# Side-chain edits in a minibinder for a probable molybdenum cofactor guanylyltransferase

A methionine on one helix of the target, a probable molybdenum cofactor guanylyltransferase, lies beside the edge of a β-sheet. The starting minibinder meets this site with a strand and a helix. All structures and binding outcomes here come from computation rather than experiment.

Target: MGHVDFAILAGGRSSRLGRDKGLLEICGKPMFLWVLEACRPYANRVLIVTSSIEQKKEYERYLERFSVKGVRIVVDEESEIRCPLIGARTAFENAESEYTFLLPCDNPLVNGSVLQLLISMSENYDAVVPRWPNGYIEPLHSIYKTDKAFNAAKSSLAAHRFDMRAILERLNKILYVSTLIIKKFDHNLFTFFNVNSPMDLKKLKKIMKNQ

Starting binder: DKYKIKVEDPDDDDDDEGAVMEPNDKKKLDKEELKKLVYRLAKALVNERRKEGLPELTEERPMYIALIDSKGKVTKYAVIDSDDPDDVDLEEVN

Here is the predicted structure of the unmutated complex.
């Protein structure tokens, strides 16, 4: 039996929306809190991975403001290179459960039924990863066996590979799940909707208004 | 190996052709491992049906999950609601 820790990766480059997408308020809440609230019912623990002490303090203020308890914020090792793999390594290093689910902070429509599906499929796999019909994958909406993924992340970084595919190349048992299956749990696949631009924010607000 | 998945839900007319579940295991899955994979998918699908308030699946009106391997061999399972709300009954059919 495995328990699942969730890690919300908040360390990233600024976007056209501002410096920290995770702190942008959508319908009265910061974006990262929408992600946290969606995943928390399925989590043994929730980690937020930040890129600096300053960012950590900002997230702590929001957690306090919204009376959110039992969430640990960790800080990436200092690096001139910013990439999701560094955040992923930090998540895997600090997770305590057999499995770690990675989520970005800019997916505010994360769907609990999709999370539950992917978790339920994870036994005896090193990772369960959504895959689109055109072959694209969602490695930052995926569950990983913590110890193996940590070692894979360390080895990838040591080999100067900074993309999440490098972790997957170093794992043995991966289950890829078609988004056509995932649609049965989230018909519109909004769980994968990223907010990276003013256009995305406009679309998000329209979606939330109609929900 | 890739497995094409066809889910035939009696309360859903959408049969998604091209759906794939690919256990990228360096060793081929044996029969028991395949059945466990189908069981987990079936359980997740039935849970979703219950959340949506859809009717219970019965022997007379089951859901089917068909796995089609790379050689075109079809293994089909009937999925029925169990008396245990945390479980499903899964029966291989011809």

Residues named below belong to the target when numbered above 100, and otherwise to the binder. Each candidate is compared with the parent sequence, the best design up to that point, which stays unchanged unless stated.

## 1. I5E + G18N + P23E

The interaction between the target and the I5E + G18N + P23E variant is predicted to suffer badly. Strand residue P23 rests against Y125 and L175, whereas glutamate hydrogen-bonds to Y125 and leaves L175. Positions 5 and 18 remain peripheral, and the binder shifts. A charge may suit this nonpolar patch poorly.

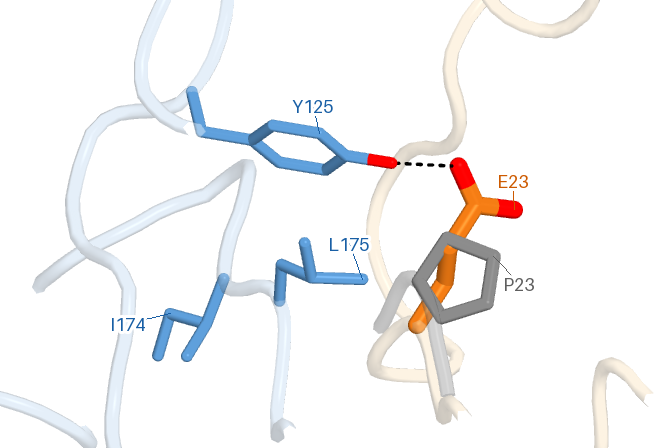
P23E near target Y125, I174 and L175, with the old side chain gray, the new one orange and target residues blue. Only one of the repeated predictions is pictured each time, with dashes for its possible hydrogen bonds; the description keeps to bonds found in a majority of the models.

## 2. E17D + K26E

With E17D + K26E in place, the binder roughly matches the parent sequence in predicted binding. Both are loop positions. The shorter acid at 17 still only grazes L180, and charge reversal at 26 removes a marginal contact with N172, so little seems at stake.

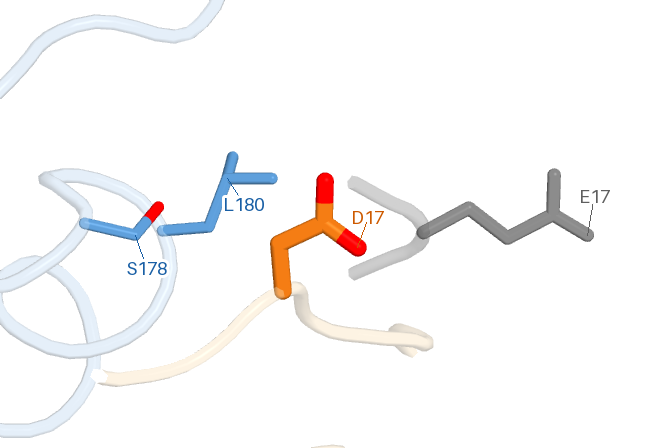
E17D near target S178 and L180, with the old binder superposed on the new pose.

## 3. V7D + L37V

With V7D + L37V, the modelled association seems to deteriorate sharply. Aspartate loses V7's contact with K184, and the shorter valine on the helix keeps Y125 and L175 but not M121. The binder shifts, V20 loses its backbone hydrogen bond to S178, and M21 leaves M121 and L175. Either edit could be responsible.

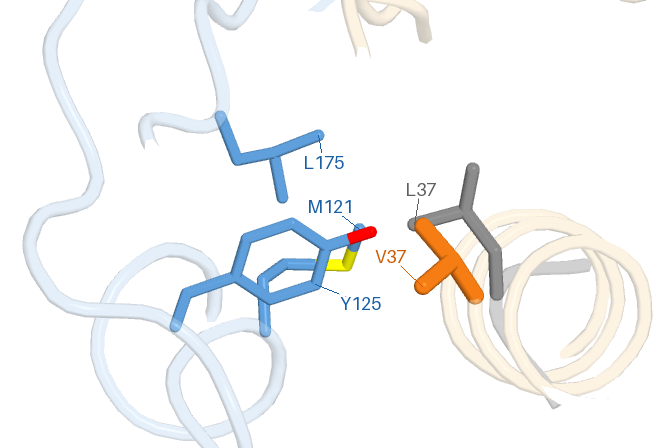
L37V near target M121, Y125 and L175.

## 4. M21N + E22R + A44S

With M21N + E22R + A44S, the binder may well bind far less avidly, according to the prediction. M21 nestles among M121, L175, V177 and I181. Asparagine abandons this hydrophobic pocket for R131 and takes over position 22's backbone bond to Y176, suggesting a slipped strand. R22 forfeits the R131 salt bridge and approaches the like-charged K173, while S44 adds a hydrogen bond to S120.

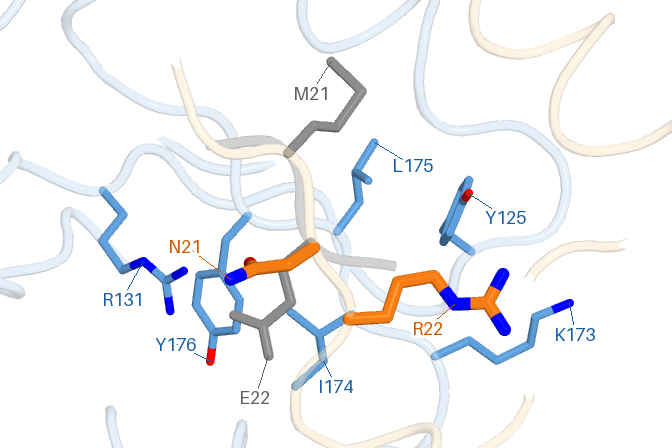
M21N + E22R near target Y125, R131, K173 and Y176, with the old binder superposed on the new pose.

## 5. E22I + N24S

Once E22I + N24S is made, the binder is expected to grip about as tightly as the parent sequence. Isoleucine lies against R131 without a salt bridge, and serine gives up N24's side-chain contacts. Both retain their backbone bonds, to Y176 and I174 respectively, so strand pairing probably matters more here than side-chain identity.

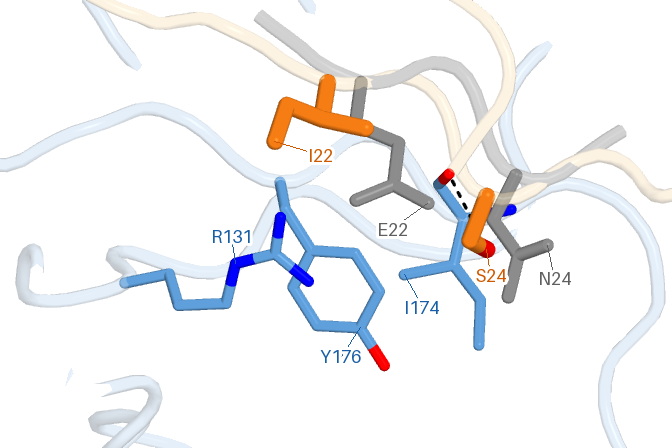
E22I + N24S near target R131, I174 and Y176.

## 6. V7A + A19Q + K26N

The predicted interaction between the target and the V7A + A19Q + K26N variant suffers. Alanine scarcely reaches K184, and N26 loses a faint contact with N172. Loop residue Q19 gains contact with L180, I181 and K184, but its polar amide may be a poor match for the first two.

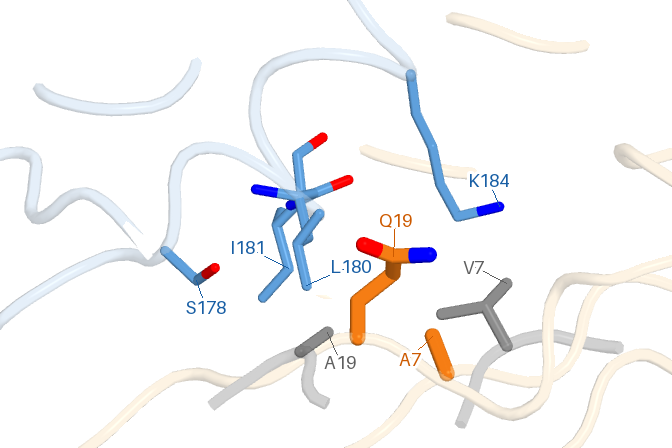
A19Q + V7A near target S178, L180, I181 and K184.

## 7. V20I + L37N

With V20I + L37N in place, predicted binding is about level with the parent sequence. I20 preserves the backbone bond to S178. N37 leaves L175 but still touches M121 and hydrogen-bonds to Y125, while K26 gains bonds to the target backbone. These polar gains may offset the lost hydrophobic contact.

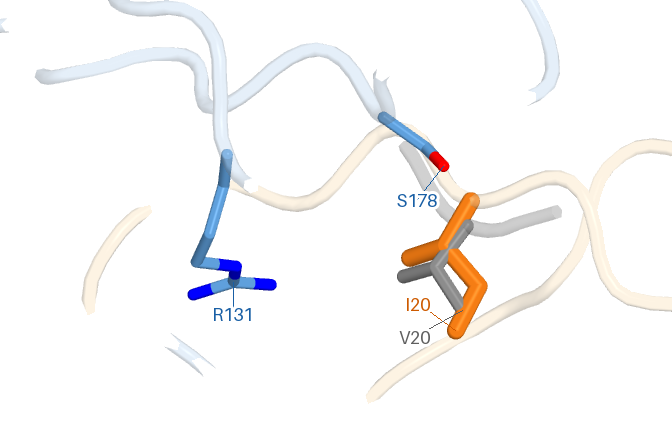
V20I near target R131 and S178.

## 8. L29F + L37V + R40Q

With L29F + L37V + R40Q, the computed association seems to weaken. Loop residue F29 gains contact with Y125 and K173, but V37 reaches only Y125. On the helix, neutral glutamine loses R40's salt bridge to E123 and its contact with M121. Uncovering that methionine may outweigh the aromatic gain.

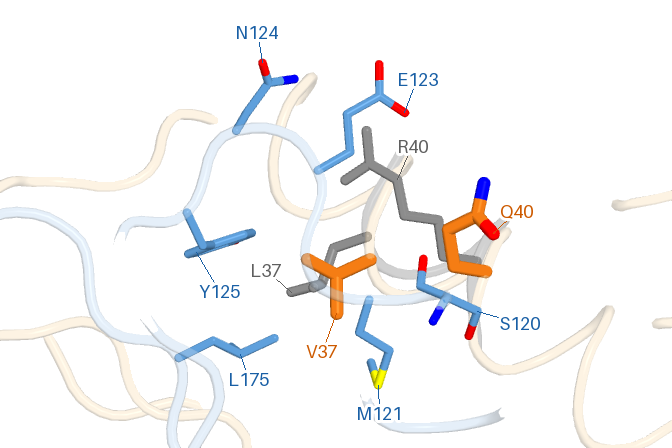
L37V + R40Q near target M121, E123, Y125 and L175.

## 9. D25S + E48D + K51M

With D25S + E48D + K51M, the prediction is that the binder may well bind less avidly. Serine drops the strand's salt bridge to K173. On the helix, the shorter D48 still meets F185 but no longer hydrogen-bonds to S113, and M51 loses the bond to Q116. Each edit removes a polar link, so their effects cannot be separated.

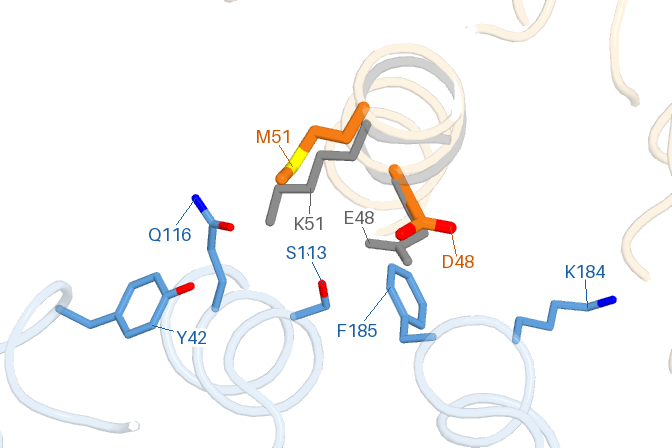
E48D + K51M near target S113, Q116 and F185.

## 10. R40K + L41Y

Once R40K + L41Y is made, the modelled grip stays close to that of the parent sequence. K40 trades the salt bridge for hydrogen bonds to the M121 and E123 backbone. Tyrosine extends helix position 41 from M121 to L117, I181 and F185. However, M21 leaves L175 and L45 leaves K184, so the ring may simply redistribute the packing.

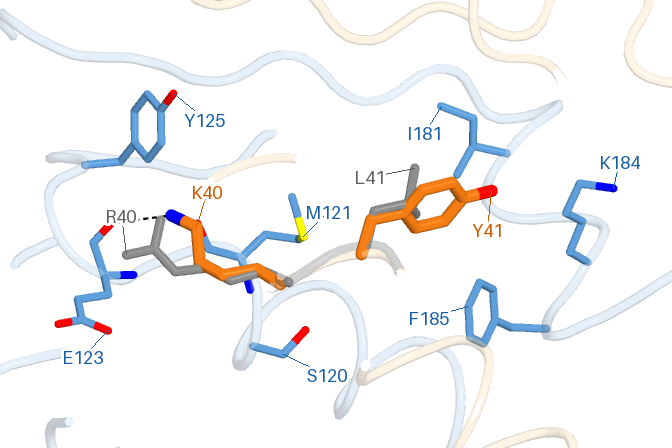
L41Y + R40K near target M121, E123, I181 and F185.

## 11. L41K + E48G + K51R

The interaction between the target and the L41K + E48G + K51R variant is predicted to suffer severely. No reliable bound arrangement emerges, so the new contacts are unknown. Lysine puts a charge where L41 meets M121, and glycine removes the side chain serving S113 and F185 and may destabilize the helix. K51R conserves the charge beside Q116.

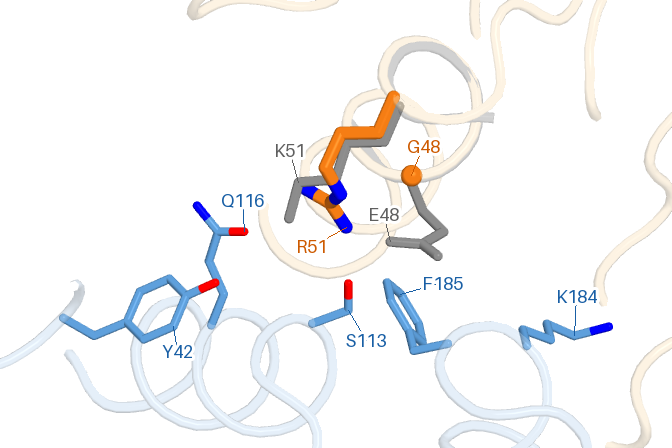
K51R + E48G near target S113, Q116 and F185, with the variant superposed on the earlier design's pose.

## 12. I5L + D14S + E48K

With I5L + D14S + E48K in place, the binder underperforms the parent sequence in predicted binding. L5 engages I181 more fully, and loop position 14 stays marginal. K48 keeps F185 but loses the S113 bond. L37 and L41 also both leave M121, which may be the costlier change.

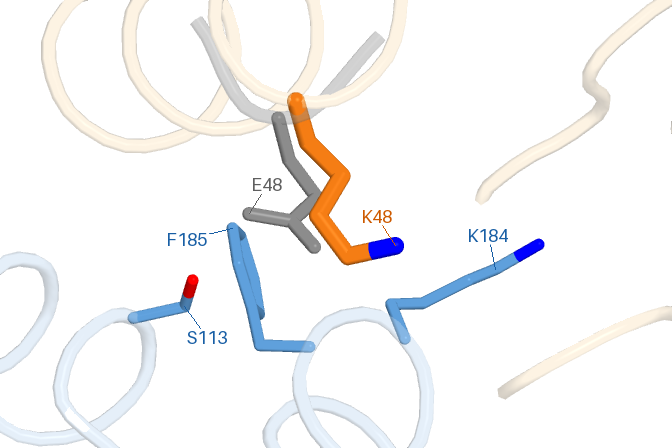
E48K near target S113, K184 and F185.

## 13. D16E + A19L

With D16E + A19L, the modelled association seems to hold. In the loop, E16 loses the K184 salt bridge and most contact with L180, while the larger, nonpolar L19 settles against L180 and I181. Loss and gain may cancel.

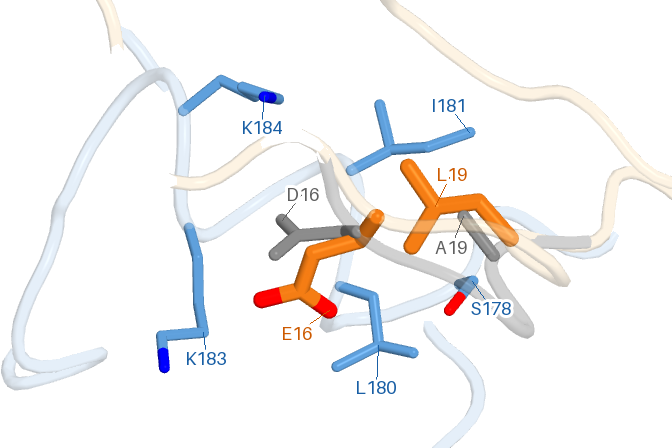
A19L + D16E near target L180, I181 and K184.

## 14. P23Y + L37M + A44Y

With P23Y + L37M + A44Y, the binder may well bind much less avidly, as modelled. Y23 turns to K173 and M37 keeps only M121, so both desert Y125 and L175. Y44 adds Q116 and S120 to its F185 contact, but R40 and L41 leave M121. The bulky rings may prevent close seating.

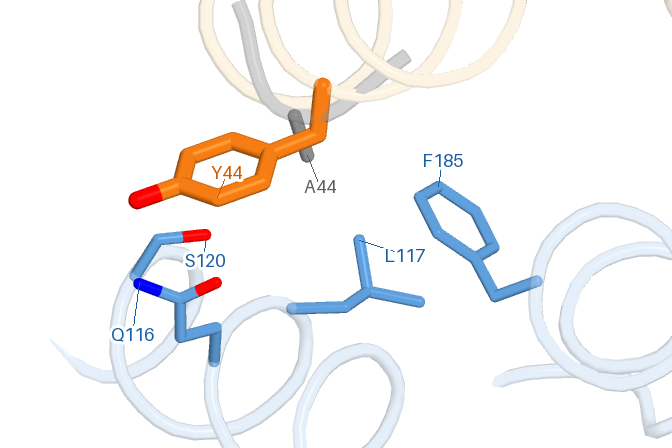
A44Y near target Q116, L117, S120 and F185.

## 15. E17A + M21E + N24W

Once E17A + M21E + N24W is made, the binder is expected to grip more loosely than the parent sequence. A17 remains peripheral. E21 leaves the hydrophobic pocket for a salt bridge with R131, and W24 lies against Y125 and I174 without its backbone bond. Positions 20 and 22 lose theirs too, again suggesting a displaced strand.

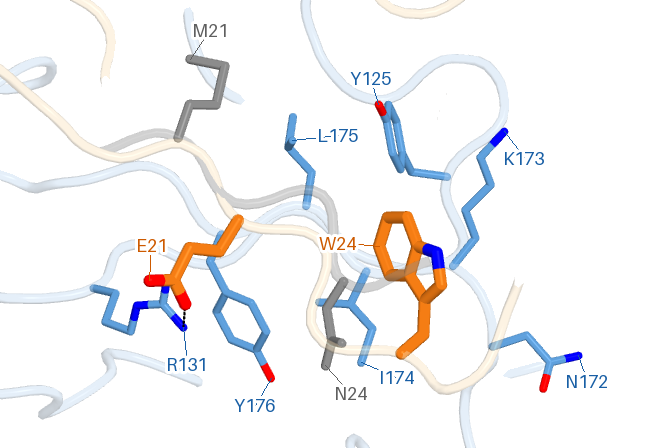
M21E + N24W near target Y125, R131, I174 and Y176, with the old binder superposed on the new pose.

## 16. G18D + M21K

The predicted interaction between the target and the G18D + M21K variant suffers greatly. The complex cannot be modelled with confidence. G18 only brushes L180, whereas M21 occupies the pocket, where burying a charge would be costly. This fits the other polar replacements of M21, although losing glycine's flexibility may contribute.

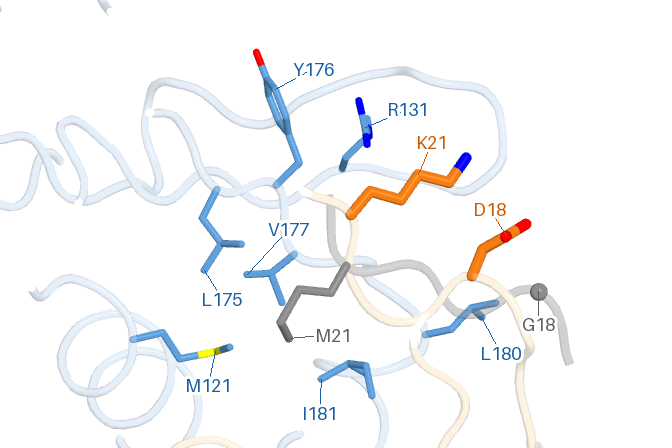
M21K + G18D near target M121, L175, V177, L180 and I181.

## 17. V20E + P23V

With V20E + P23V in place, the binder outperforms the parent sequence in predicted binding, and both edits carry forward. E20 keeps the backbone bond to S178, and V23 touches Y125 but not L175. K26 gains bonds to the E169 and N172 backbone, although the links from V7 to K184, E48 to S113 and K51 to Q116 disappear. Valine suits a β-strand better than proline and is smaller than the glutamate and tyrosine tried earlier. It may help extend the pairing, but neither edit is tested alone.

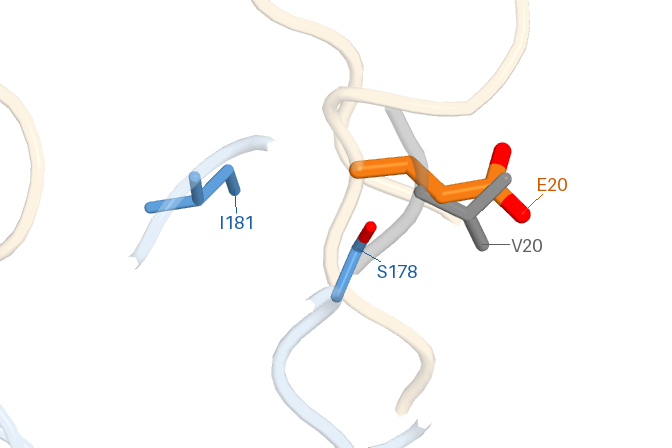
V20E near target S178 and I181.

## 18. E17K + L29A + R40K

With E17K + L29A + R40K, the computed association seems to improve on the new parent sequence, and these edits are kept. K17 only skims L180, and alanine gives up L29's contact with K173. K40 stays against M121 and replaces R40's bond to the E123 backbone with a salt bridge. D9 and D16 gain salt bridges to K184 and K183. Better charge pairing may explain the gain, though R40K brings no predicted benefit when paired with L41Y.

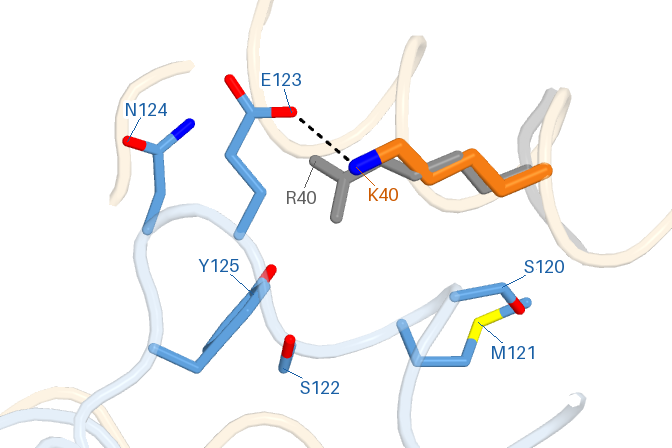
R40K near target S120, M121, E123 and Y125.

## What this target wants from a binder

The best design overall carries E17K + V20E + P23V + L29A + R40K. It is predicted to bind far better than the start, with a confidently modelled interface.

Final binder: DKYKIKVEDPDDDDDDKGAEMEVNDKKKADKEELKKLVYKLAKALVNERRKEGLPELTEERPMYIALIDSKGKVTKYAVIDSDDPDDVDLEEVN

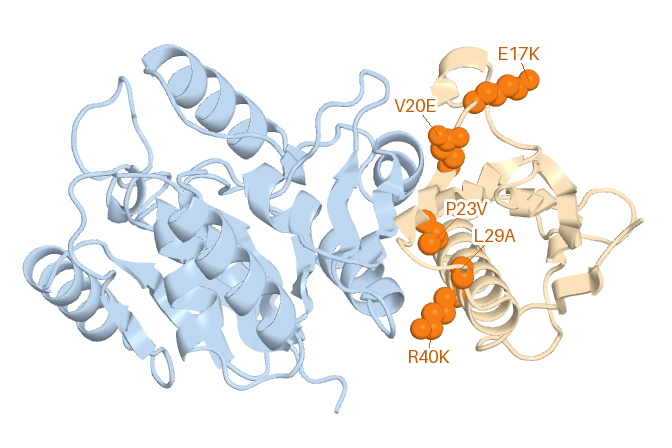
The final complex, with the target pale blue, the binder pale orange and side chains that differ from the start as orange spheres.

The predictions favor a binder strand whose positions 20, 22 and 24 pair with the backbone of target S178, Y176 and I174. These positions accept some side-chain variety while the pairing survives. Between them, the predictions favor methionine at 21, in the pocket formed by M121, L175, V177 and I181, and a compact nonpolar valine at 23, against Y125.

On the binder helix, they favor nonpolar L41 over M121, with A44 and L45 against F185 and a long, positive side chain at 40 facing E123. Leucine suits position 37, beside Y125 and L175, although a hydrogen-bonding asparagine is tolerated. Around the rim, binder acids complement target R131, K173, K183 and K184.

Most edits come in groups, so individual blame is uncertain. The predictions nevertheless argue against polar or charged residues at 21, lysine at 41, glutamate or tyrosine at 23, valine or methionine at 37, and replacing A44 or E48. Extra contacts at the margins are not expected to compensate for a displaced strand or an uncovered M121.